Mutating a minibinder against a DUF1697 domain-containing protein

The target, a DUF1697 domain-containing protein from Burkholderiales: MRYICLLRGINVSGHRKVTMKELLGMCTDLKFRNAVSYLQSGNLVLESTLKAAELESTMEREIADRFGYVDVSVMALTKAGLSAVIDGLPKQWREYDPSRLHFSFLKTAGAQAASTASKDYLPDEYAVGERVVYVHCPNGYGRTKLNNTFVERLTGTQATTRNWNTTHHLLELVAT

The starting minibinder, 76 residues long: QLGLSYDELEDMFLIVMDFVADKYKVKGEDKVLEDEEVKRKAVNDKELLDLLKENFGLEGKTPEIKKAIKEFFESQ

Modelled complex:
């Protein structure tokens, strides 16, 4: 099975340093195949026979054992899972400027099914999916209240956010 | 030190990358990270620094913010 793995909490301002060479070496030792990384923020594409939840816990334990980082989270999606996230973007948002779209990936599925938009945050909007929150920020992510911390409070679970370009590049990598 | 949680730092660096790509007309975060001149301009960009101060309550902490952005770019 091919997976995208999103790491939360590595390489943050000189803390929890992990080189991509070290991370890929870890994947080799875990018997994951054809592992590649994209950017230093912890985006991996790899092959494993493990189910997603087992893959996540296996990587989290190995990161703790190798690097001492006990609070790094791993969120694993299959190729089909990432495709479903992208296809789940609200249809009316498909005409929005892609540079104003973000995907907050959730650690657990079944987050609260809030409305697709809240009028309290206009012109910014969010829509809750099964394992993602979609964010539209017309004035840029730097001016939105709908950041990663907001999403974690909204859903009660850990989240990590990627912009539209990174998300689609990861889909391209996992498809090849 | 900025006194930010790891979650807040992730948001800060997402803001940095979004802002830099938009302002300096760079098509993708990987292209920002490959461009030493853009990274140098970004660290000294007053509009970016002011945005971060407002978002995270970091008034008076310009040197600390610049250091954090430099460290982020170097870790990539």
């Amino acid at each position: 099975m091919r997976y995208i793995c999103l790491l939360r909490g590595i390489n943050v301002s000189g803390h929890r340093k992990v080189t991509m060479k070290e991370l890929l070496g870890m994947c080799t030792d875990l018997k994951f195949r054809n592992a590649v990384s994209y950017l230093q923020s912890g985006n991996l594409v790899l092959e494993s026979t493990l189910k997603a939840a087992e893959l996540e816990s296996t990587m989290e334990r190995e990161i703790a054992d190798r690097f001492g980082y006990v609070d790094v989270s791993v969120m694993a999606l299959t190729k089909a899972g990432l495709s479903a996230v992208i296809d789940g973007l609200p249809k009316q948002w498909r005409e929005y400027d892609p540079s104003r779209l973000h995907f907050s990936f959730l650690k657990t599925a079944g987050a609260q099914a809030a409305s697709t938009a809240s009028k309290d945050y206009l012109p910014d909007e969010y829509a809750v999916g099964e394992r993602v929150v979609y964010v539209h920020c017309p004035n840029g992510y730097g001016r939105t209240k709908l950041n990663n911390t907001f999403v974690e409070r909204l859903t009660g679970t850990q989240a990590t956010t990627r912009n539209w370009n990174t998300t689609h590049h990861l889909l391209e990598l996992v498809a090849t | 030190q900025l006194g930010l949680s790891y979650d807040e730092l992730e948001d800060m660096f997402l803001i940095v990358m979004d802002f830099v790509a938009d302002k300096y007309k760079v098509k993708g975060e990987d292209k920002v990270l490959e461009d030493e001149e853009v990274k140098r301009k970004a660290v000294n960009d007053k509009e970016l620094l002011d945005l971060l101060k407002e978002n995270f309550g970091l008034e008076g902490k310009t040197p600390e913010i610049k250091k954090a952005i430099k460290e982020f770019f170097e870790s990539q």

The binder's first helix lay across a site formed largely by two target loops, one running from G9 to R16 and the other from Y141 toward N148. Binder helix 4 met target G142 and R143, helix 2 reached target N163 and T166, and the C-terminus rested on target Q40. All structures and binding effects described here were computed, not measured. Each trial was built on the running best, initially the starting design, and only mutations from improved designs were carried forward.

1. S75Y replaced a serine near the binder's C-terminus that only grazed target N11 and Q40. Predicted binding remained comparable. The tyrosine rested against target N11 and K17, but this added surface brought no evident net benefit.

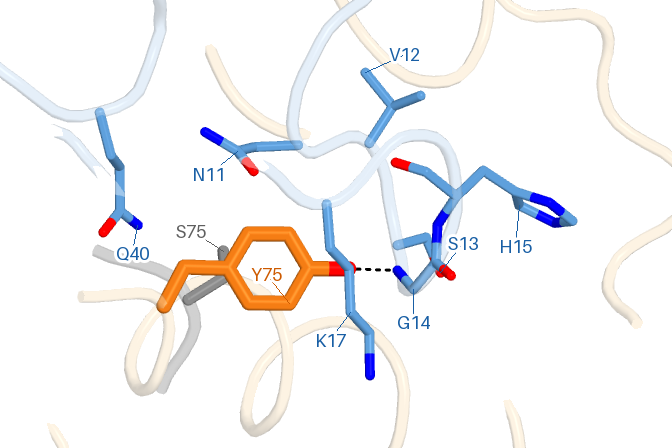
S75Y, with the old side chain in gray, the new one in orange, and target residues including N11, K17 and Q40 in blue. These views use one predicted model apiece and draw its polar contacts as dashes; the description keeps to bonds found in a majority of the models.

2. L14I changed a helix 1 leucine that sat against target Y141 and T161. Modelled binding dropped. The variant could not be placed reliably on the target. Isoleucine is just as hydrophobic but branches closer to the backbone, so shape may matter here.

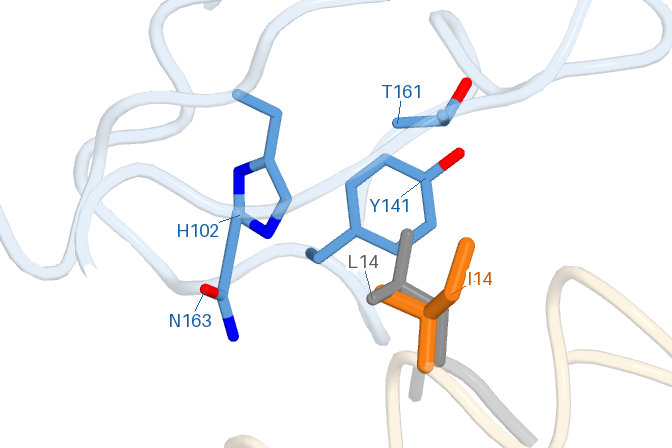
L14I beside target H102, Y141, T161 and N163.

3. L14E/Q76T altered the same leucine along with the binder's terminal glutamine, which hydrogen-bonded to target Q40. The pair was predicted to bind worse. No dependable complex emerged. A charge pressed against target Y141 could be costly to desolvate, but neither mutation was tested alone.

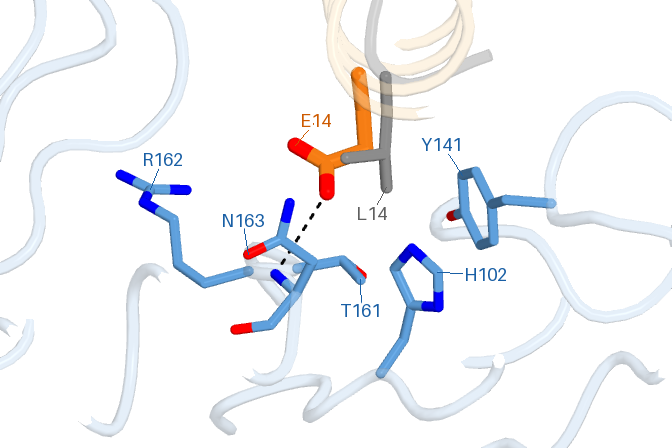
L14E beside target H102, Y141, T161, R162 and N163.

4. E10Y replaced a helix 1 glutamate that hydrogen-bonded to the backbone of target G9. Computed binding hardly moved. The tyrosine lay against target N148 and T160 and hydrogen-bonded to T160 and R162, while binder D11 lost its bond to target Y141. Gains and losses may have cancelled.

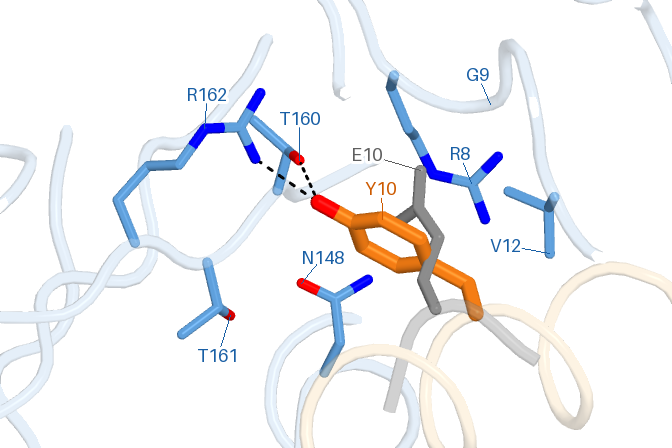
E10Y among target residues including G9, N148, T160 and R162.

5. E47D shortened a helix 4 glutamate that formed a salt bridge with target R143. Predicted binding was much the same afterward. The aspartate made no lasting contact with the target, suggesting that the bridge had been worth little, as is common for ion pairs exposed to water.

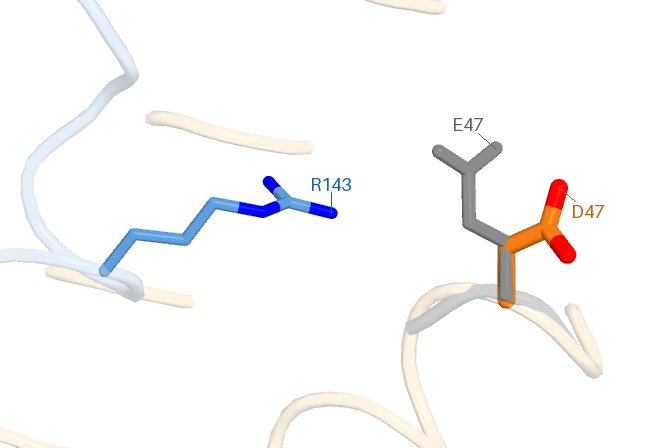
E47D and target R143.

6. N55T changed a helix 4 asparagine that hydrogen-bonded to the backbone of target G142. Binding fell in the model. The variant's placement was too uncertain to read contacts from. Threonine's branched side chain may have suited the helix, or the close approach to the target loop, poorly.

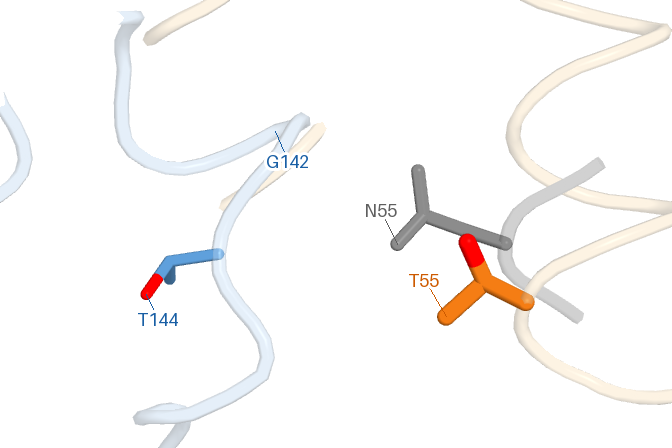
N55T near target G142 and T144.

7. D11Y replaced a helix 1 aspartate that nestled against target N147 and N148 and hydrogen-bonded to Y141 and the backbone of N148 and T149. This binder was predicted to hold the target less well. It found no convincing bound position. A small carboxylate is well suited to accepting bonds from backbone amides, an arrangement that a bulky ring probably could not reproduce.

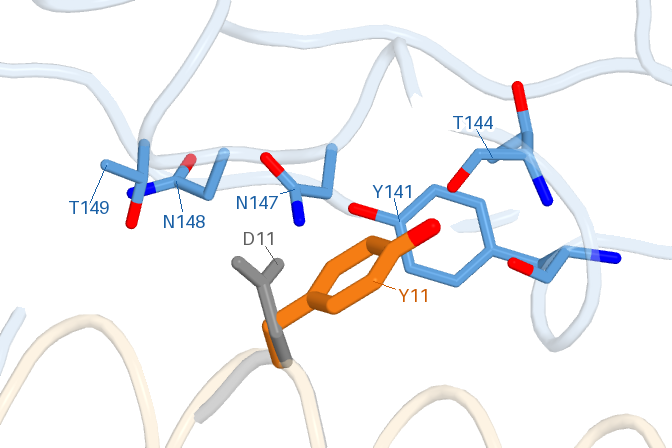
D11Y laid onto the earlier design's pose, with target Y141, T144, N147, N148 and T149.

8. D18E lengthened a helix 1 aspartate that touched target Y141 and hydrogen-bonded to its backbone. The mutation pushed predicted binding upward, and this design became the running best. The glutamate lay against target H102 and hydrogen-bonded to H102 and N163. The extra methylene apparently brought better partners within reach, outweighing losses that included the salt bridge from binder D22 to target R100.

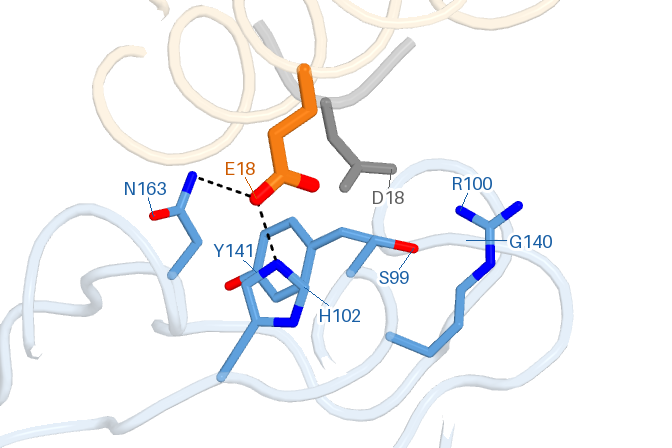
D18E among target residues including R100, H102, Y141 and N163.

9. D11M exchanged the binder aspartate that, in the new running best, bonded to target Y141 and the N148 backbone. Predicted binding deteriorated sharply. No trustworthy complex was obtained. Methionine is flexible but a poor hydrogen-bond acceptor, which suggested that the pocket needed polar bonding as well as a steric fit.

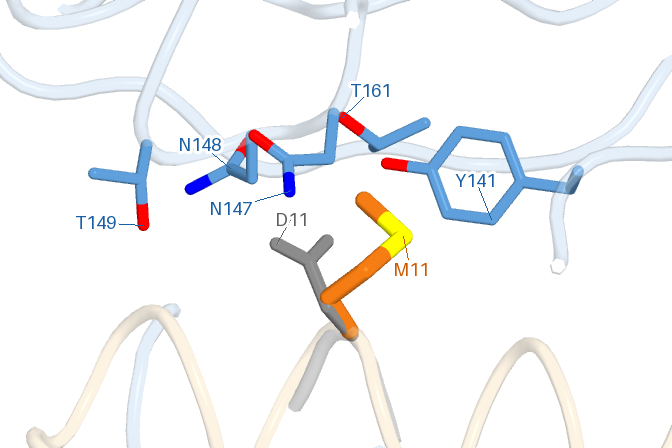
D11M superimposed on the earlier design's pose, with target Y141, N147, N148, T149 and T161.

10. D11L/E18K changed that same aspartate together with the binder glutamate bonded to target H102 and N163. Computed binding dropped steeply. The binding geometry was left unresolved. Neither new side chain can accept hydrogen bonds as a carboxylate does, so both sites may have suffered, though the loss could not be apportioned.

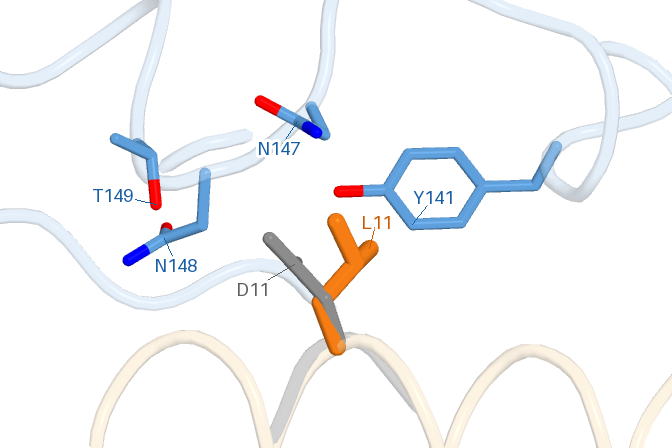
D11L laid onto the earlier design's pose, with target Y141, N147, N148 and T149.

11. E8Q neutralized a helix 1 glutamate that only brushed target T149. The binder was predicted to bind better and became the running best. The glutamine made equally little contact, while binder E29 newly touched target L39. The contacts did not really explain the gain, though reducing the charge on a very acidic helix may have helped.

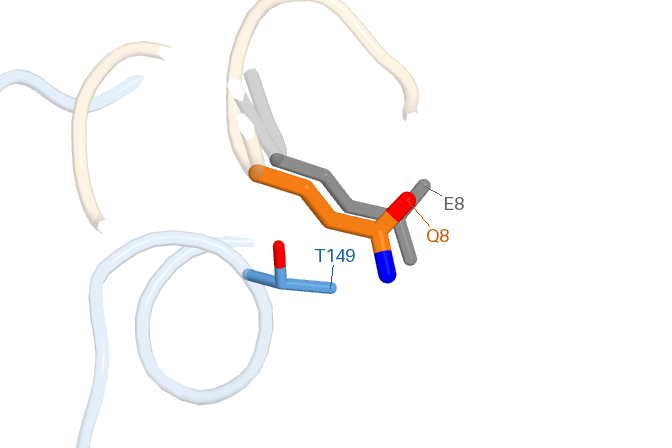
E8Q and target T149.

12. D7S/S75N replaced binder D7, which paired with target R8 but sat near the like-charged E152, and binder S75, which now rested on target N11. Together they moved modelled binding upward, and both entered the running best. Binder S7 hydrogen-bonded to target N148 and T149, while binder N75 kept the N11 contact and bonded through its backbone to target Q40. Relief of charge repulsion was a plausible contributor, but neither mutation could be credited separately.

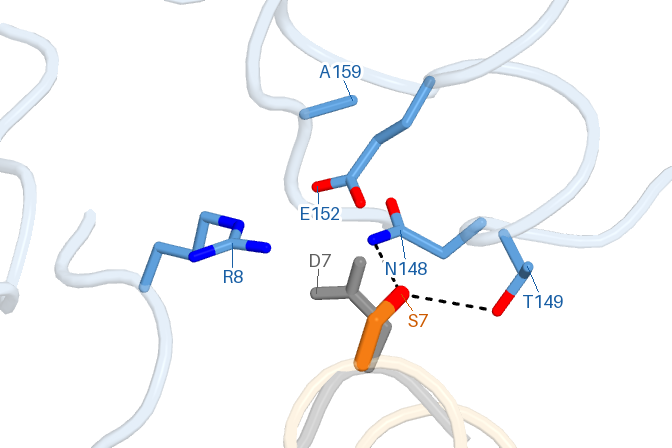
D7S beside target R8, N148, T149, E152 and A159.

13. L51I/N55S changed two helix 4 residues, the leucine lying on target G142 and R143 and the asparagine bonded to the G142 backbone. Predicted binding remained comparable. The isoleucine touched only G142, and the serine preserved the backbone bond. In this pairing a short polar residue sufficed at position 55, consistent with branching having been threonine's difficulty.

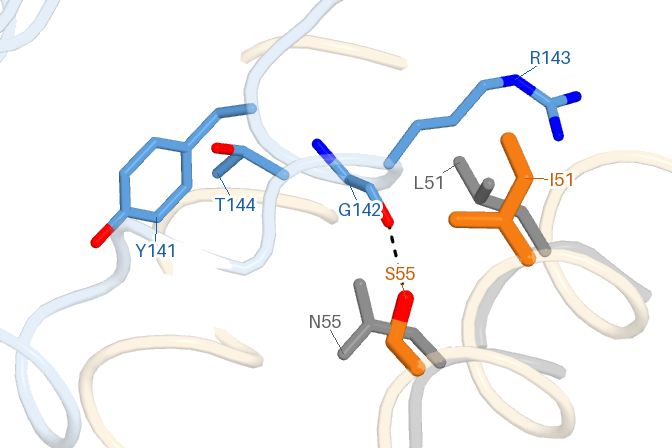
L51I/N55S beside target Y141, G142, R143 and T144.

14. S7Y replaced the binder serine bonded to target N148 and T149. Modelled binding fell a long way. The tyrosine lay against target R8 and E152 and hydrogen-bonded to E152, but the serine's bonds were gone, as was the bond from binder D11 to the target T149 backbone. The ring's new contacts were probably a poor trade for that compact polar network.

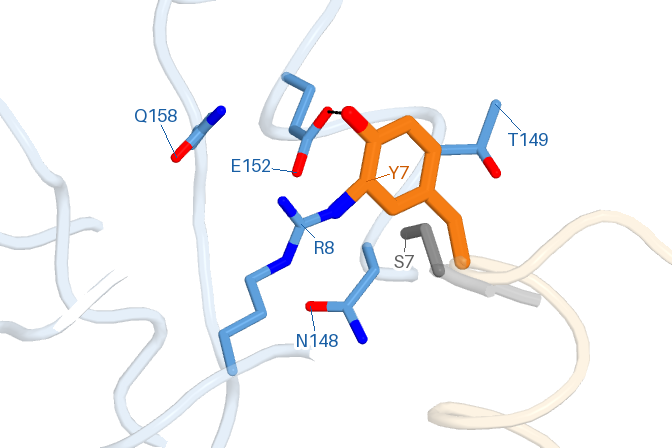
S7Y beside target R8, N148, T149, E152 and Q158.

15. S5T changed a binder loop residue just before helix 1 that had no persistent contact with the target. The variant was expected to bind about equally well. The threonine did not engage the target either, so its extra methyl group presumably had little to affect.

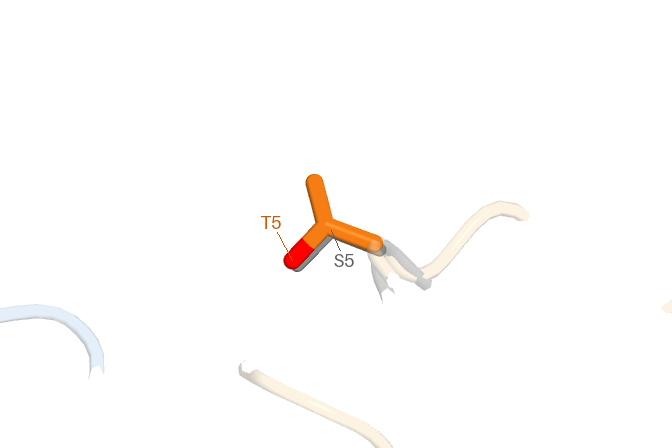
S5T, with no target residue near enough to be drawn.

16. D11Y was tried on the updated running best, where the aspartate bonded to target Y141 and the backbone of N148 and T149. It drove predicted binding sharply downward. Again the binder could not be placed with confidence. The intervening improvements had apparently not made the aspartate dispensable.

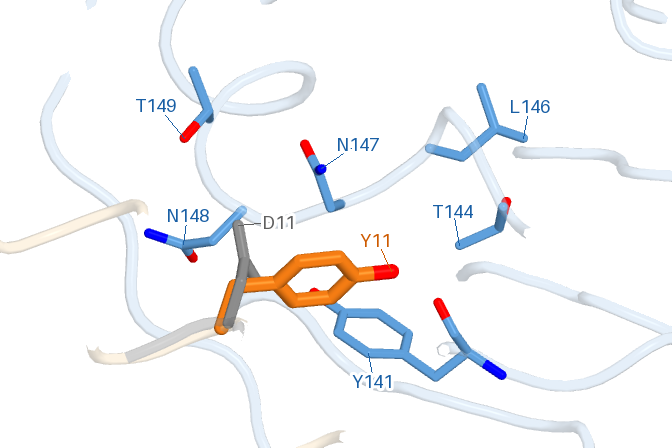
D11Y overlaid on the earlier design's pose, with target Y141, T144 and L146 through T149.

17. E54D shortened a helix 4 glutamate that formed a salt bridge with target R143. Computed binding was about the same afterward. The aspartate had no stable target partner, suggesting, as at binder position 47, that pairing with R143 contributed little.

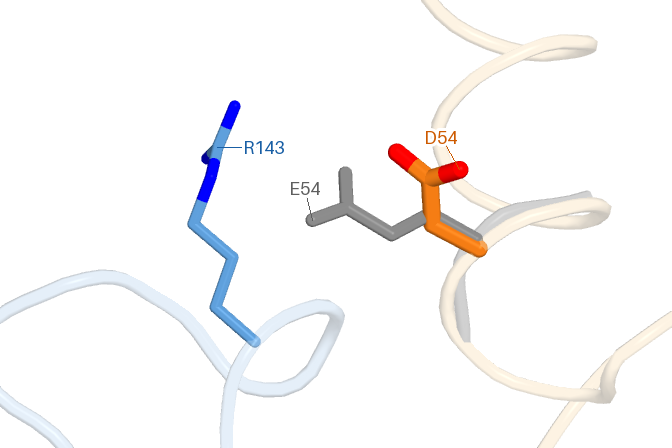
E54D and target R143.

18. F13Q replaced a helix 1 phenylalanine that lay against target V12 and S13. Predicted binding rose, and the mutation was kept. The glutamine still touched target V12 and added hydrogen bonds to the N11 and S13 backbone and the S13 side chain. Binder D11 also gained a bond to target T149, and binder N75 one to the target N11 backbone. This loop offers polar groups that an amide can satisfy and a phenyl ring cannot, which probably accounted for the gain.

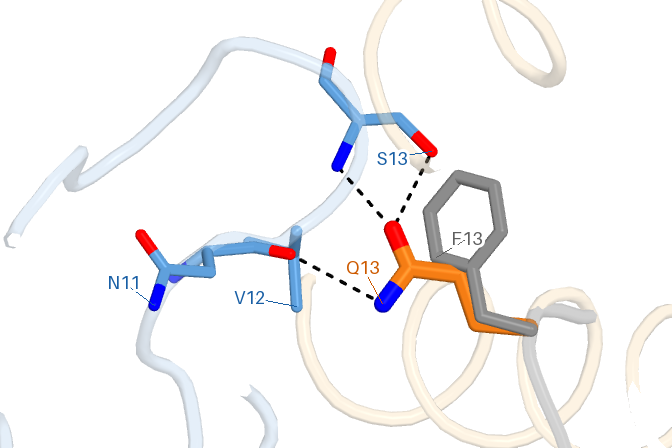
F13Q beside target N11, V12 and S13.

The best design overall carried D7S/E8Q/F13Q/D18E/S75N. It was predicted to bind far better than the starting design, with a confidently modelled interface.

Its sequence: QLGLSYSQLEDMQLIVMEFVADKYKVKGEDKVLEDEEVKRKAVNDKELLDLLKENFGLEGKTPEIKKAIKEFFENQ

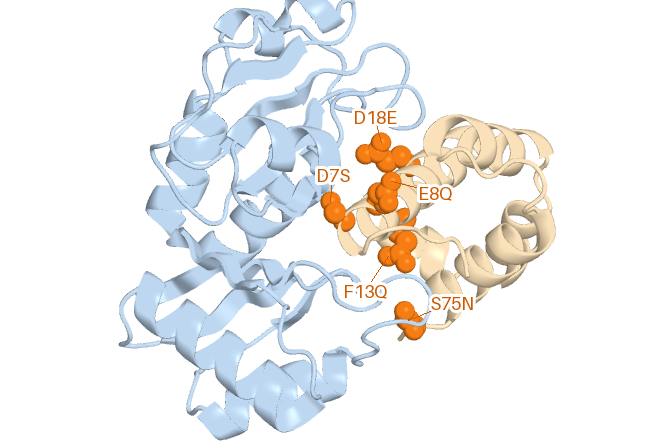
The whole final complex, with the target in pale blue, the binder in pale orange, and side chains that differ from the start as orange spheres.

The predictions favored a binder whose first helix met this target with closely fitted polar side chains. The clearest requirement was aspartate at position 11, facing target Y141 and the N148 and T149 backbone. Around it, they favored glutamine at 13 for the target's N11 to S13 loop, leucine at 14 against target Y141 and T161, and glutamate at 18, long enough to reach target H102 and N163. Neutral glutamine was preferred to glutamate at 8, and a small serine did well at 7, although its gain came jointly with asparagine at 75. Position 10 accepted glutamate or tyrosine, and position 55 appeared to need an unencumbered hydrogen-bond donor for the target G142 backbone.

The same predictions argued against aromatic or hydrophobic residues at binder position 11, tyrosine at 7, isoleucine and probably a charge at 14, and threonine at 55. Individual salt bridges to target R143 appeared expendable, and added aromatic contact brought no predicted gain. The better prospect was a side chain of the length and polarity to hydrogen-bond with the target's backbone and nearby polar residues.